The starting design is a 70-residue helical minibinder aimed at the cyclin-dependent kinases regulatory subunit from Eumetazoa.

Target: MSANDIYYSDKYFDDRYEYRHVMLPRELSKLVPKSHLMSEAEWRSLGVQQSQGWIHYMKHEPEPHILLFRREVPNQICSKS

Starting design: GESEEEYRRRVMIRIPAIQVLRIIERRREEEGVSDISDDEIYRIVRRFLARNDDEELVREVYEAVKELRQ

Computed backbone of the complex, before any changes:
Amino acid sequence: MSANDIYYSDKYFDDRYEYRHVMLPRELSKLVPKSHLMSEAEWRSLGVQQSQGWIHYMKHEPEPHILLFRREVPNQICSKS
Amino acid sequence: GESEEEYRRRVMIRIPAIQVLRIIERRREEEGVSDISDDEIYRIVRRFLARNDDEELVREVYEAVKELRQ
């Protein structure tokens, strides 16, 4: 199994979320459900290793092996009340 | 011929550009405006990619955002 070939992008940010995409080896793309966005357990079972809170929030239909993740930005120290 | 590295770069341009477009559409709804300046698009892209420290990526994503809006 080629889980070691999973590529994790650098993160990108808006005012509400941080984002990343994860690229699976193409051999694993057939394991990506076409009918629903994956739960944490599901994408961990594919070998994706990242901290808690990441949500598979959108399908990239042209290339289903590319998983799109986002997570709410934690407490922003520079934007305290 | 496209190497894996070239492919990863192409994806790193396209995916953030899609997300920036979603940010622009959200802002458009909130402010009731249909137009956003090129300077503001670029600023959003720079902020979105601030941790990458890659000015060419910023330019490529900016151009992709403008192309997707058409």
């Amino acid at each position: 199994m080629s889980a070691n070939d999973i590529y994790y992008s650098d993160k990108y940010f808006d005012d509400r979320y941080e984002y990343r995409h994860v690229m699976l080896p193409r051999e694993l793309s057939k394991l990506v459900p076409k009918s629903h966005l994956m739960s944490e357990a599901e994408w961990r079972s594919l070998g994706v290793q990242q901290s808690q809170g990441w949500i598979h929030y959108m399908k990239h239909e042209p290339e289903p092996h590319i998983l799109l993740f986002r997570r709410e930005v934690p407490n922003q120290i520079c934007s305290k009340s | 011929g496209e190497s894996e590295e070239e492919y990863r770069r192409r994806v790193m341009i396209r995916i953030p550009a899609i997300q920036v477009l979603r940010i622009i559409e959200r802002r458009r709804e909130e402010e009731g405006v249909s137009d956003i300046s090129d300077d503001e698009i670029y600023r959003i892209v720079r902020r979105f990619l601030a941790r990458n420290d890659d000015e060419e990526l910023v330019r490529e994503v900016y151009e992709a955002v403008k192309e997707l809006r058409q």

The binder's first helix lies across the target's strands and neighbouring loops, meeting target Tyr12, His21, Met23, Ile66 and Leu68. From the second helix, binder Phe48 rests against the target loop that carries Tyr12, Phe13 and Asp14. All structures and effects on binding described here are computed, not measured.

Each candidate is made from the template, meaning the best design so far. Mutations always refer to the binder.

## Candidate 1: Phe48Tyr

Binder Phe48 touches target Tyr12, Phe13, Asp14 and Tyr19, and its backbone hydrogen-bonds to that of Phe13. What does adding a hydroxyl through Phe48Tyr do?

Result: The candidate is predicted to bind much more weakly and is set aside. Tyr48 keeps the aromatic neighbours but loses Asp14 and the backbone hydrogen bond. Making room for the hydroxyl may pull the two backbones out of alignment.

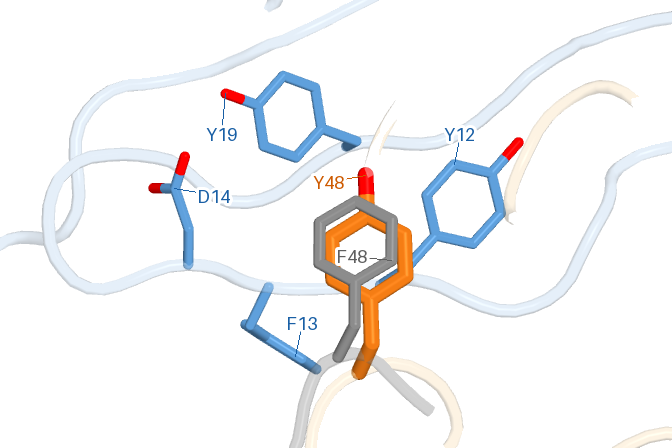
Phe48Tyr beside target Tyr12, Phe13, Asp14 and Tyr19, with the old side chain gray, the new one orange and target residues blue. These views use one predicted model apiece and draw its polar contacts as dashes; some don't hold up in repeat predictions, and the text doesn't count them.

## Candidate 2: Ala50Arg

Ala50, in a binder loop, makes no lasting contact with the target. How does Ala50Arg fare?

Result: Computed binding goes up, and this candidate becomes the template. Arg50 lies against target Phe13, probably because its long side chain reaches a ring that alanine cannot.

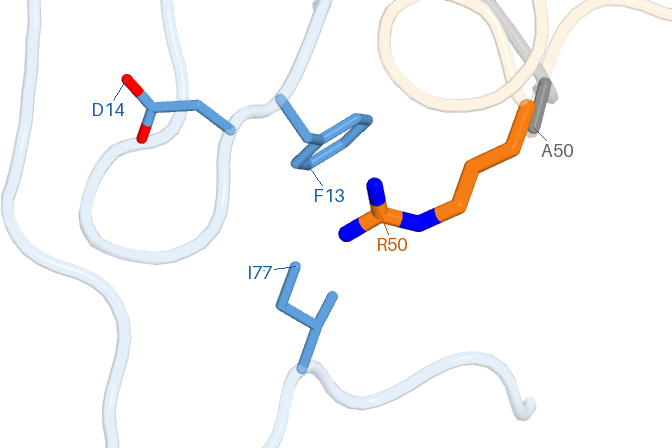
Ala50Arg with target Phe13, Asp14 and Ile77.

## Candidate 3: Tyr7His and Ile18Leu

In the first helix, binder Tyr7 leans on target Met23 and Glu63 and hydrogen-bonds to Glu63 and His65, while binder Ile18 grazes target His60. What follows from Tyr7His with Ile18Leu?

Result: This is a poorer predicted binder, so the template stays. His7 only brushes Met23 and His65, without the hydrogen bonds, and Leu18 still grazes His60. Histidine's shorter reach is a plausible cause, though neither mutation is tested alone.

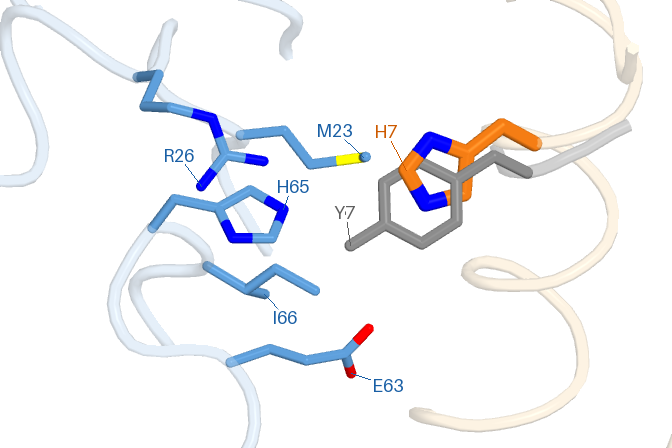
Tyr7His with target Met23, Arg26, Glu63, His65 and Ile66.

## Candidate 4: Arg22Ala and Asn52Gln

Arg22 in the binder's first helix rests on target Met58, and binder loop residue Asn52 skims target Asp10 and Lys11. What happens with Arg22Ala and Asn52Gln?

Result: The modelled interface deteriorates sharply, and neither mutation is kept. Ala22 has no stable contact, while Gln52 hydrogen-bonds to the Lys11 backbone. Uncovering Met58 or shifting the binder loop could each be responsible.

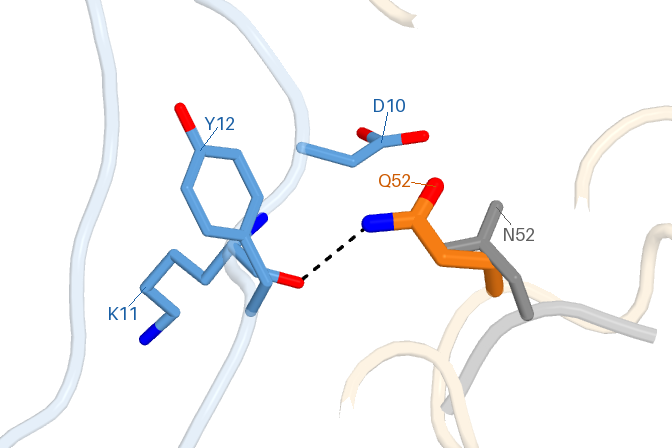
Asn52Gln with target Asp10, Lys11 and Tyr12.

## Candidate 5: Ile18Leu and Gln19His

Binder Ile18 lightly touches target His60, and its helix neighbour Gln19 hydrogen-bonds to target Tyr57. How do Ile18Leu and Gln19His perform together?

Result: Computed binding is about the same, and the template stands. Leu18 keeps the light touch. His19 retains the hydrogen bond and also sits against target Tyr19 and Tyr57, so both replacements seem to preserve the old roles.

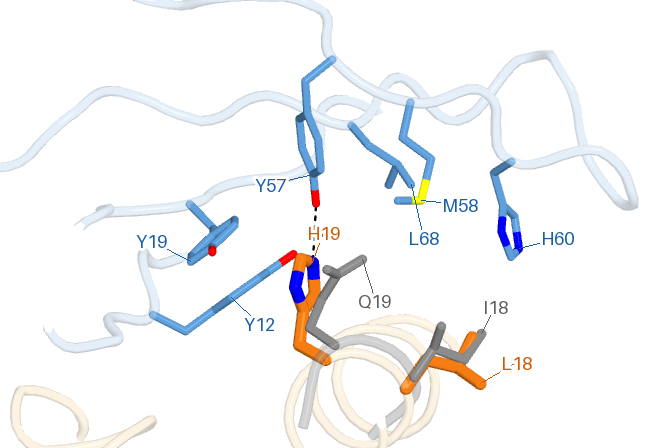
Gln19His and Ile18Leu with target Tyr12, Tyr19, Tyr57, Met58, His60 and Leu68.

## Candidate 6: Ile15His and Arg22Val

On the first helix, binder Ile15 nestles among target Tyr12, His21, His60 and Leu68, while binder Arg22 covers target Met58. What do Ile15His and Arg22Val do?

Result: Predicted binding falls steeply, and the pair is discarded. The binder cannot be placed reliably on the target, so its new contacts are unknown. A polar ring may fit poorly where isoleucine sat, and valine is short and unfavourable in helices, but the two effects cannot be separated.

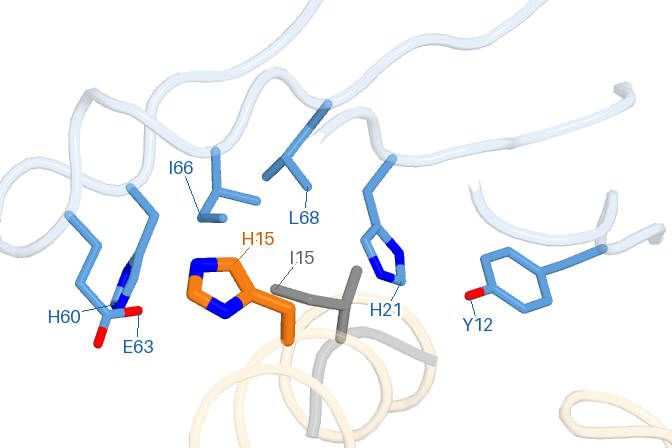
Ile15His with target Tyr12, His21, His60, Glu63, Ile66 and Leu68.

## Candidate 7: Phe48Met and Asp53Lys

Binder Phe48 meets target Tyr12, Phe13, Asp14 and Tyr19, whereas binder loop residue Asp53 has no regular partner on the target. What comes of Phe48Met with Asp53Lys?

Result: The candidate is predicted to bind more tightly, and both mutations join Arg50 in the template. Met48 keeps Tyr12, Phe13 and the backbone hydrogen bond, and binder Gln19 now touches target Tyr19. Lys53 makes no lasting contact. Flexible methionine may settle better against the loop, or the charge reversal may help indirectly, so the credit belongs to the pair.

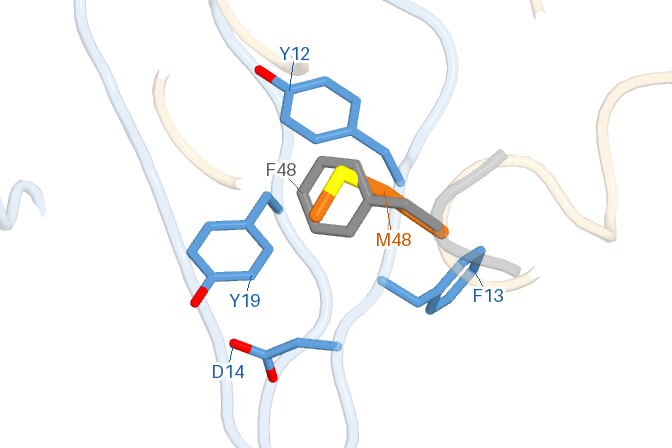
Phe48Met with target Tyr12, Phe13, Asp14 and Tyr19.

## Candidate 8: Pro16Ile and Asn52Val

Pro16 in the binder's first helix sits against target Tyr12, and in this template binder Asn52 hydrogen-bonds to target Asp10. How do Pro16Ile and Asn52Val fare?

Result: Computed binding goes down, leaving the template as it is. Ile16 still meets Tyr12, but Val52 loses the hydrogen bond and only grazes target Lys11. Target His21 trades binder Val11 for Met12, and binder Ile15 parts from target His60. Both the missing bond and a shifted helix may contribute.

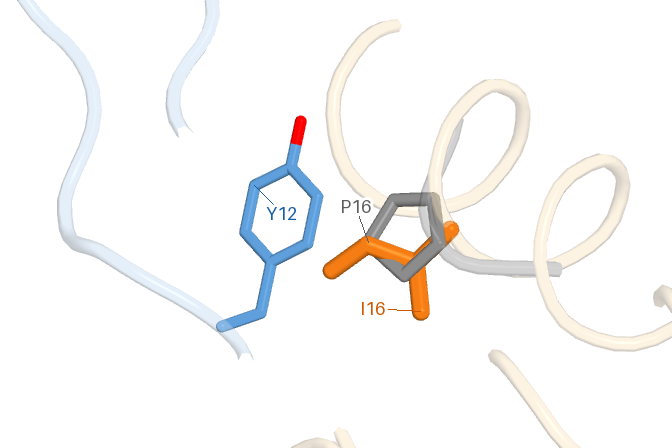
Pro16Ile with target Tyr12.

## Candidate 9: Gln19Ile

Binder Gln19 touches target Tyr19 and hydrogen-bonds to target Tyr57. What happens when Gln19Ile makes the position nonpolar?

Result: Predicted binding holds level, and the mutation is not adopted. Ile19 gives up the hydrogen bond and lies against target Tyr12 and Tyr19. Binder Met12 also reaches target His21, and binder Ile23 reaches target Asp14. The added packing may offset the lost bond.

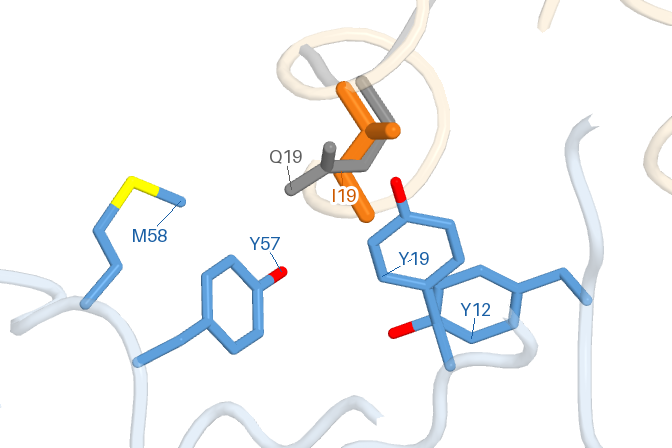
Gln19Ile with target Tyr12, Tyr19, Tyr57 and Met58.

## Candidate 10: Pro16His

The compact ring of binder Pro16 rests on target Tyr12. What is the effect of Pro16His?

Result: This is a far poorer predicted binder, so proline stays. His16 still touches Tyr12, and binder Arg26 gains a salt bridge to target Asp14. However, binder Tyr7 loses its hydrogen bond to target His65, and binder Val11 and Met12 leave target His21 and Tyr12, respectively. The larger residue probably changes how the preceding helical turns sit.

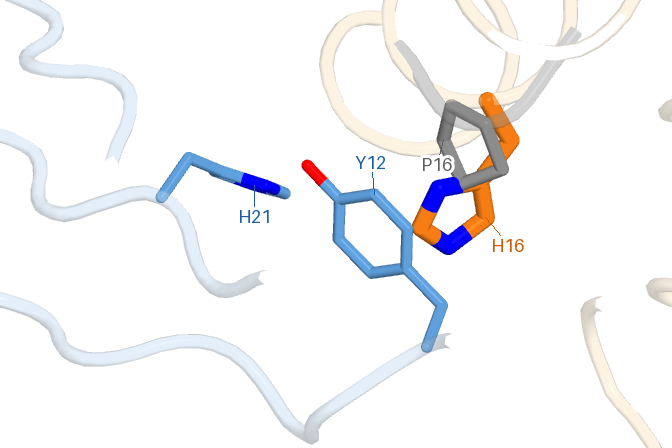
Pro16His with target Tyr12 and His21.

## Candidate 11: Ala17Gly

Binder Ala17 lies in the first helix without a steady target contact. Does Ala17Gly matter?

Result: The modelled interface is about as good as before, and alanine is retained. Gly17 likewise has no partner, which may explain the tolerance. A salt bridge forms between binder Arg14 and target Glu63, without evident net benefit.

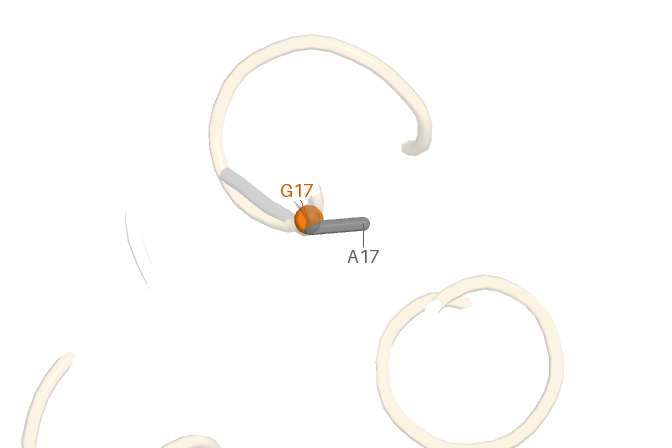
Ala17Gly, with no target residue near enough to draw.

## Candidate 12: Arg8Tyr and Val11Leu

In the first helix, binder Arg8 lies on target Tyr7 and Met23, and binder Val11 fits against target His21, Met23 and Ile66. What do Arg8Tyr and Val11Leu bring?

Result: The candidate is predicted to bind more weakly and is dropped. Tyr8 keeps the same partners, Leu11 loses His21, and binder Met12 picks up target Asp10. Leucine may be too long for valine's niche, although the loss of arginine could also matter.

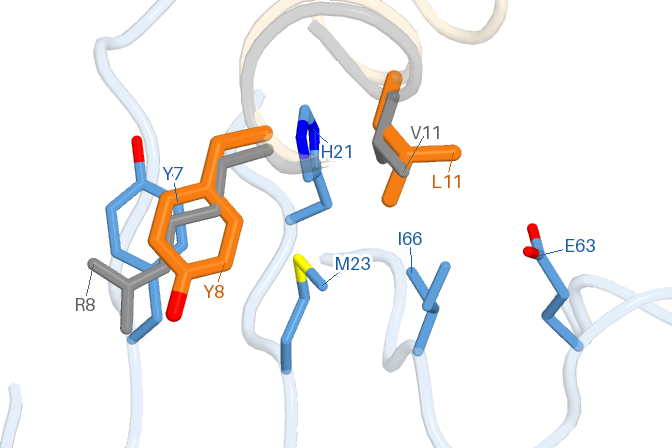
Val11Leu and Arg8Tyr with target Tyr7, His21, Met23, Glu63 and Ile66.

## Candidate 13: Asp39Glu

Asp39, in the binder's second helix, has no persistent contact with the target. How does Asp39Glu fare?

Result: Computed binding is essentially unchanged, and the template stays. Glu39 keeps the charge and also finds no partner, so the target probably sees little difference.

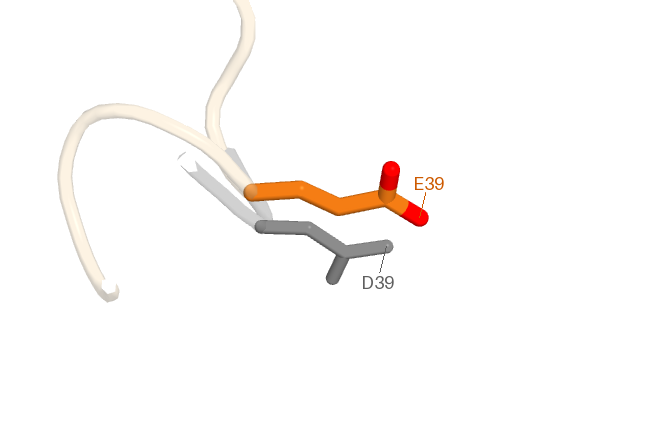
Asp39Glu, with no target residue within drawing range.

## Candidate 14: Gln19Ile and Arg51Glu

Binder Gln19 contacts target Tyr19 and Tyr57, and binder loop residue Arg51 leans on target Phe13. What happens when Gln19Ile is paired with Arg51Glu?

Result: The candidate is a comparable predicted binder and is not carried forward. Ile19 again meets target Tyr12 and Tyr19, and Glu51 still leans on Phe13. Since Gln19Ile alone is also neutral, the sign of the charge at position 51 appears unimportant.

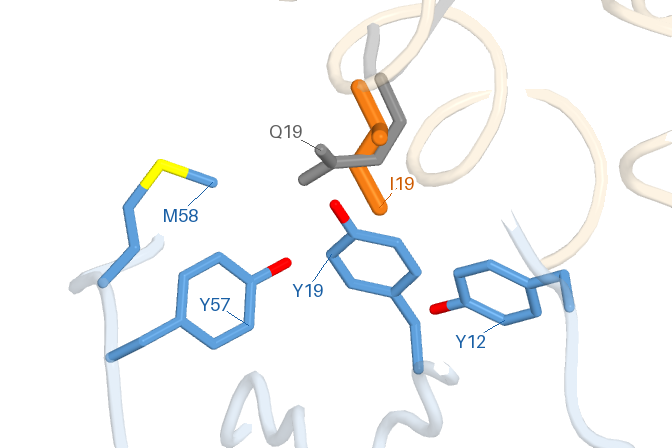
Gln19Ile among target Tyr12, Tyr19, Tyr57 and Met58.

## Candidate 15: Arg22Phe

Binder Arg22 covers target Met58 but lies near target Arg70, another positive charge. What does Arg22Phe change?

Result: Predicted binding scarcely moves, so arginine remains. Phe22 keeps the Met58 contact and removes the pairing of like charges. This suggests that the repulsion costs little and that either large side chain can cover Met58.

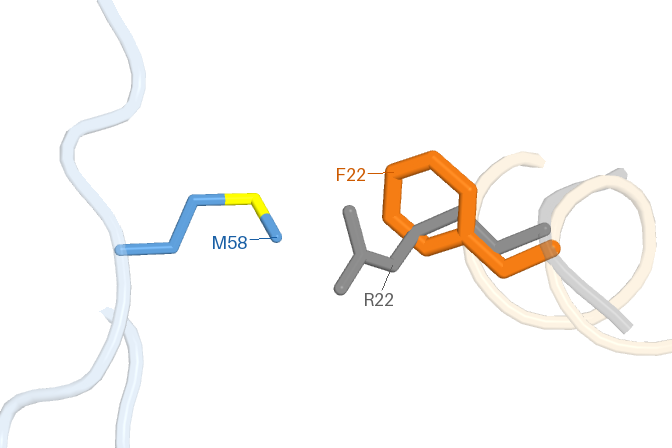
Arg22Phe with target Met58.

## Candidate 16: Met12Phe

Met12, in the binder's first helix, touches target Tyr12. How does the interface respond to Met12Phe?

Result: The modelled interface deteriorates, and methionine is kept. Phe12 spreads over target Ser9, Asp10, Tyr12 and His21. Target Tyr12 gains binder Gln19 but loses binder Ile15, so the rigid ring may make its new contacts at the expense of more useful central packing.

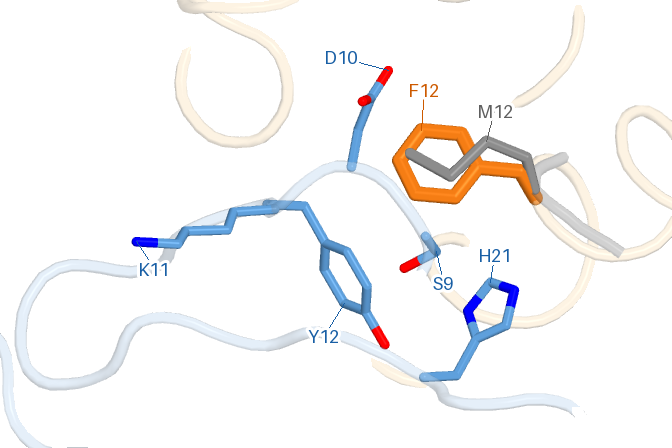
Met12Phe with target Ser9, Asp10, Lys11, Tyr12 and His21.

## What the target wants

The best predicted binder overall is candidate 7, which differs from the start by Phe48Met, Ala50Arg and Asp53Lys. Its interface is modelled with confidence.

Final design: GESEEEYRRRVMIRIPAIQVLRIIERRREEEGVSDISDDEIYRIVRRMLRRNKDEELVREVYEAVKELRQ

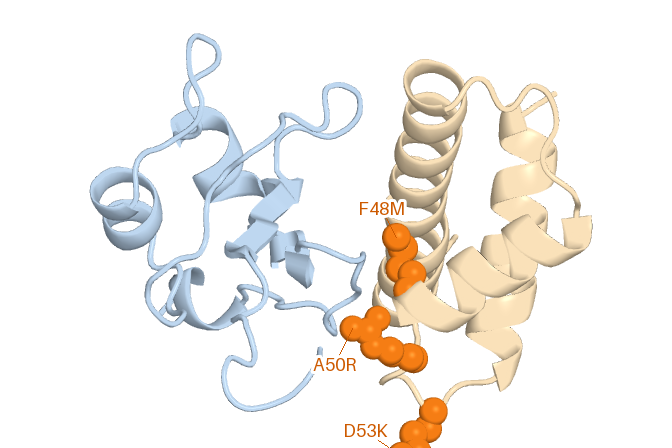
The final complex, with the target pale blue, the binder pale orange and the side chains from Phe48Met, Ala50Arg and Asp53Lys as orange spheres.

The predictions favor a first helix with closely fitting nonpolar side chains. Binder Val11, Met12, Ile15 and Pro16 together cover target Tyr12 and the strand surface of His21, Met23, Ile66 and Leu68. At one end of this patch, binder Tyr7 hydrogen-bonds to target Glu63 and His65, and binder Arg8 lies on target Tyr7 and Met23. At the other, binder position 19 accepts glutamine, histidine or isoleucine, and position 22 accepts arginine or phenylalanine against target Met58.

Around target Phe13, the predictions favor keeping the backbone hydrogen bond from binder position 48, as phenylalanine and methionine do, with arginine at 50 and a fairly long side chain of either charge at 51. Binder Asn52 adds a hydrogen bond to target Asp10.

They argue against tyrosine at binder position 48, histidine at 16 and phenylalanine at 12. Less certainly, because these mutations come in pairs, they also disfavor shorter side chains at 7 or 22, bulkier ones at 11 or 16, a polar ring at 15 and replacements for Arg8 or Asn52.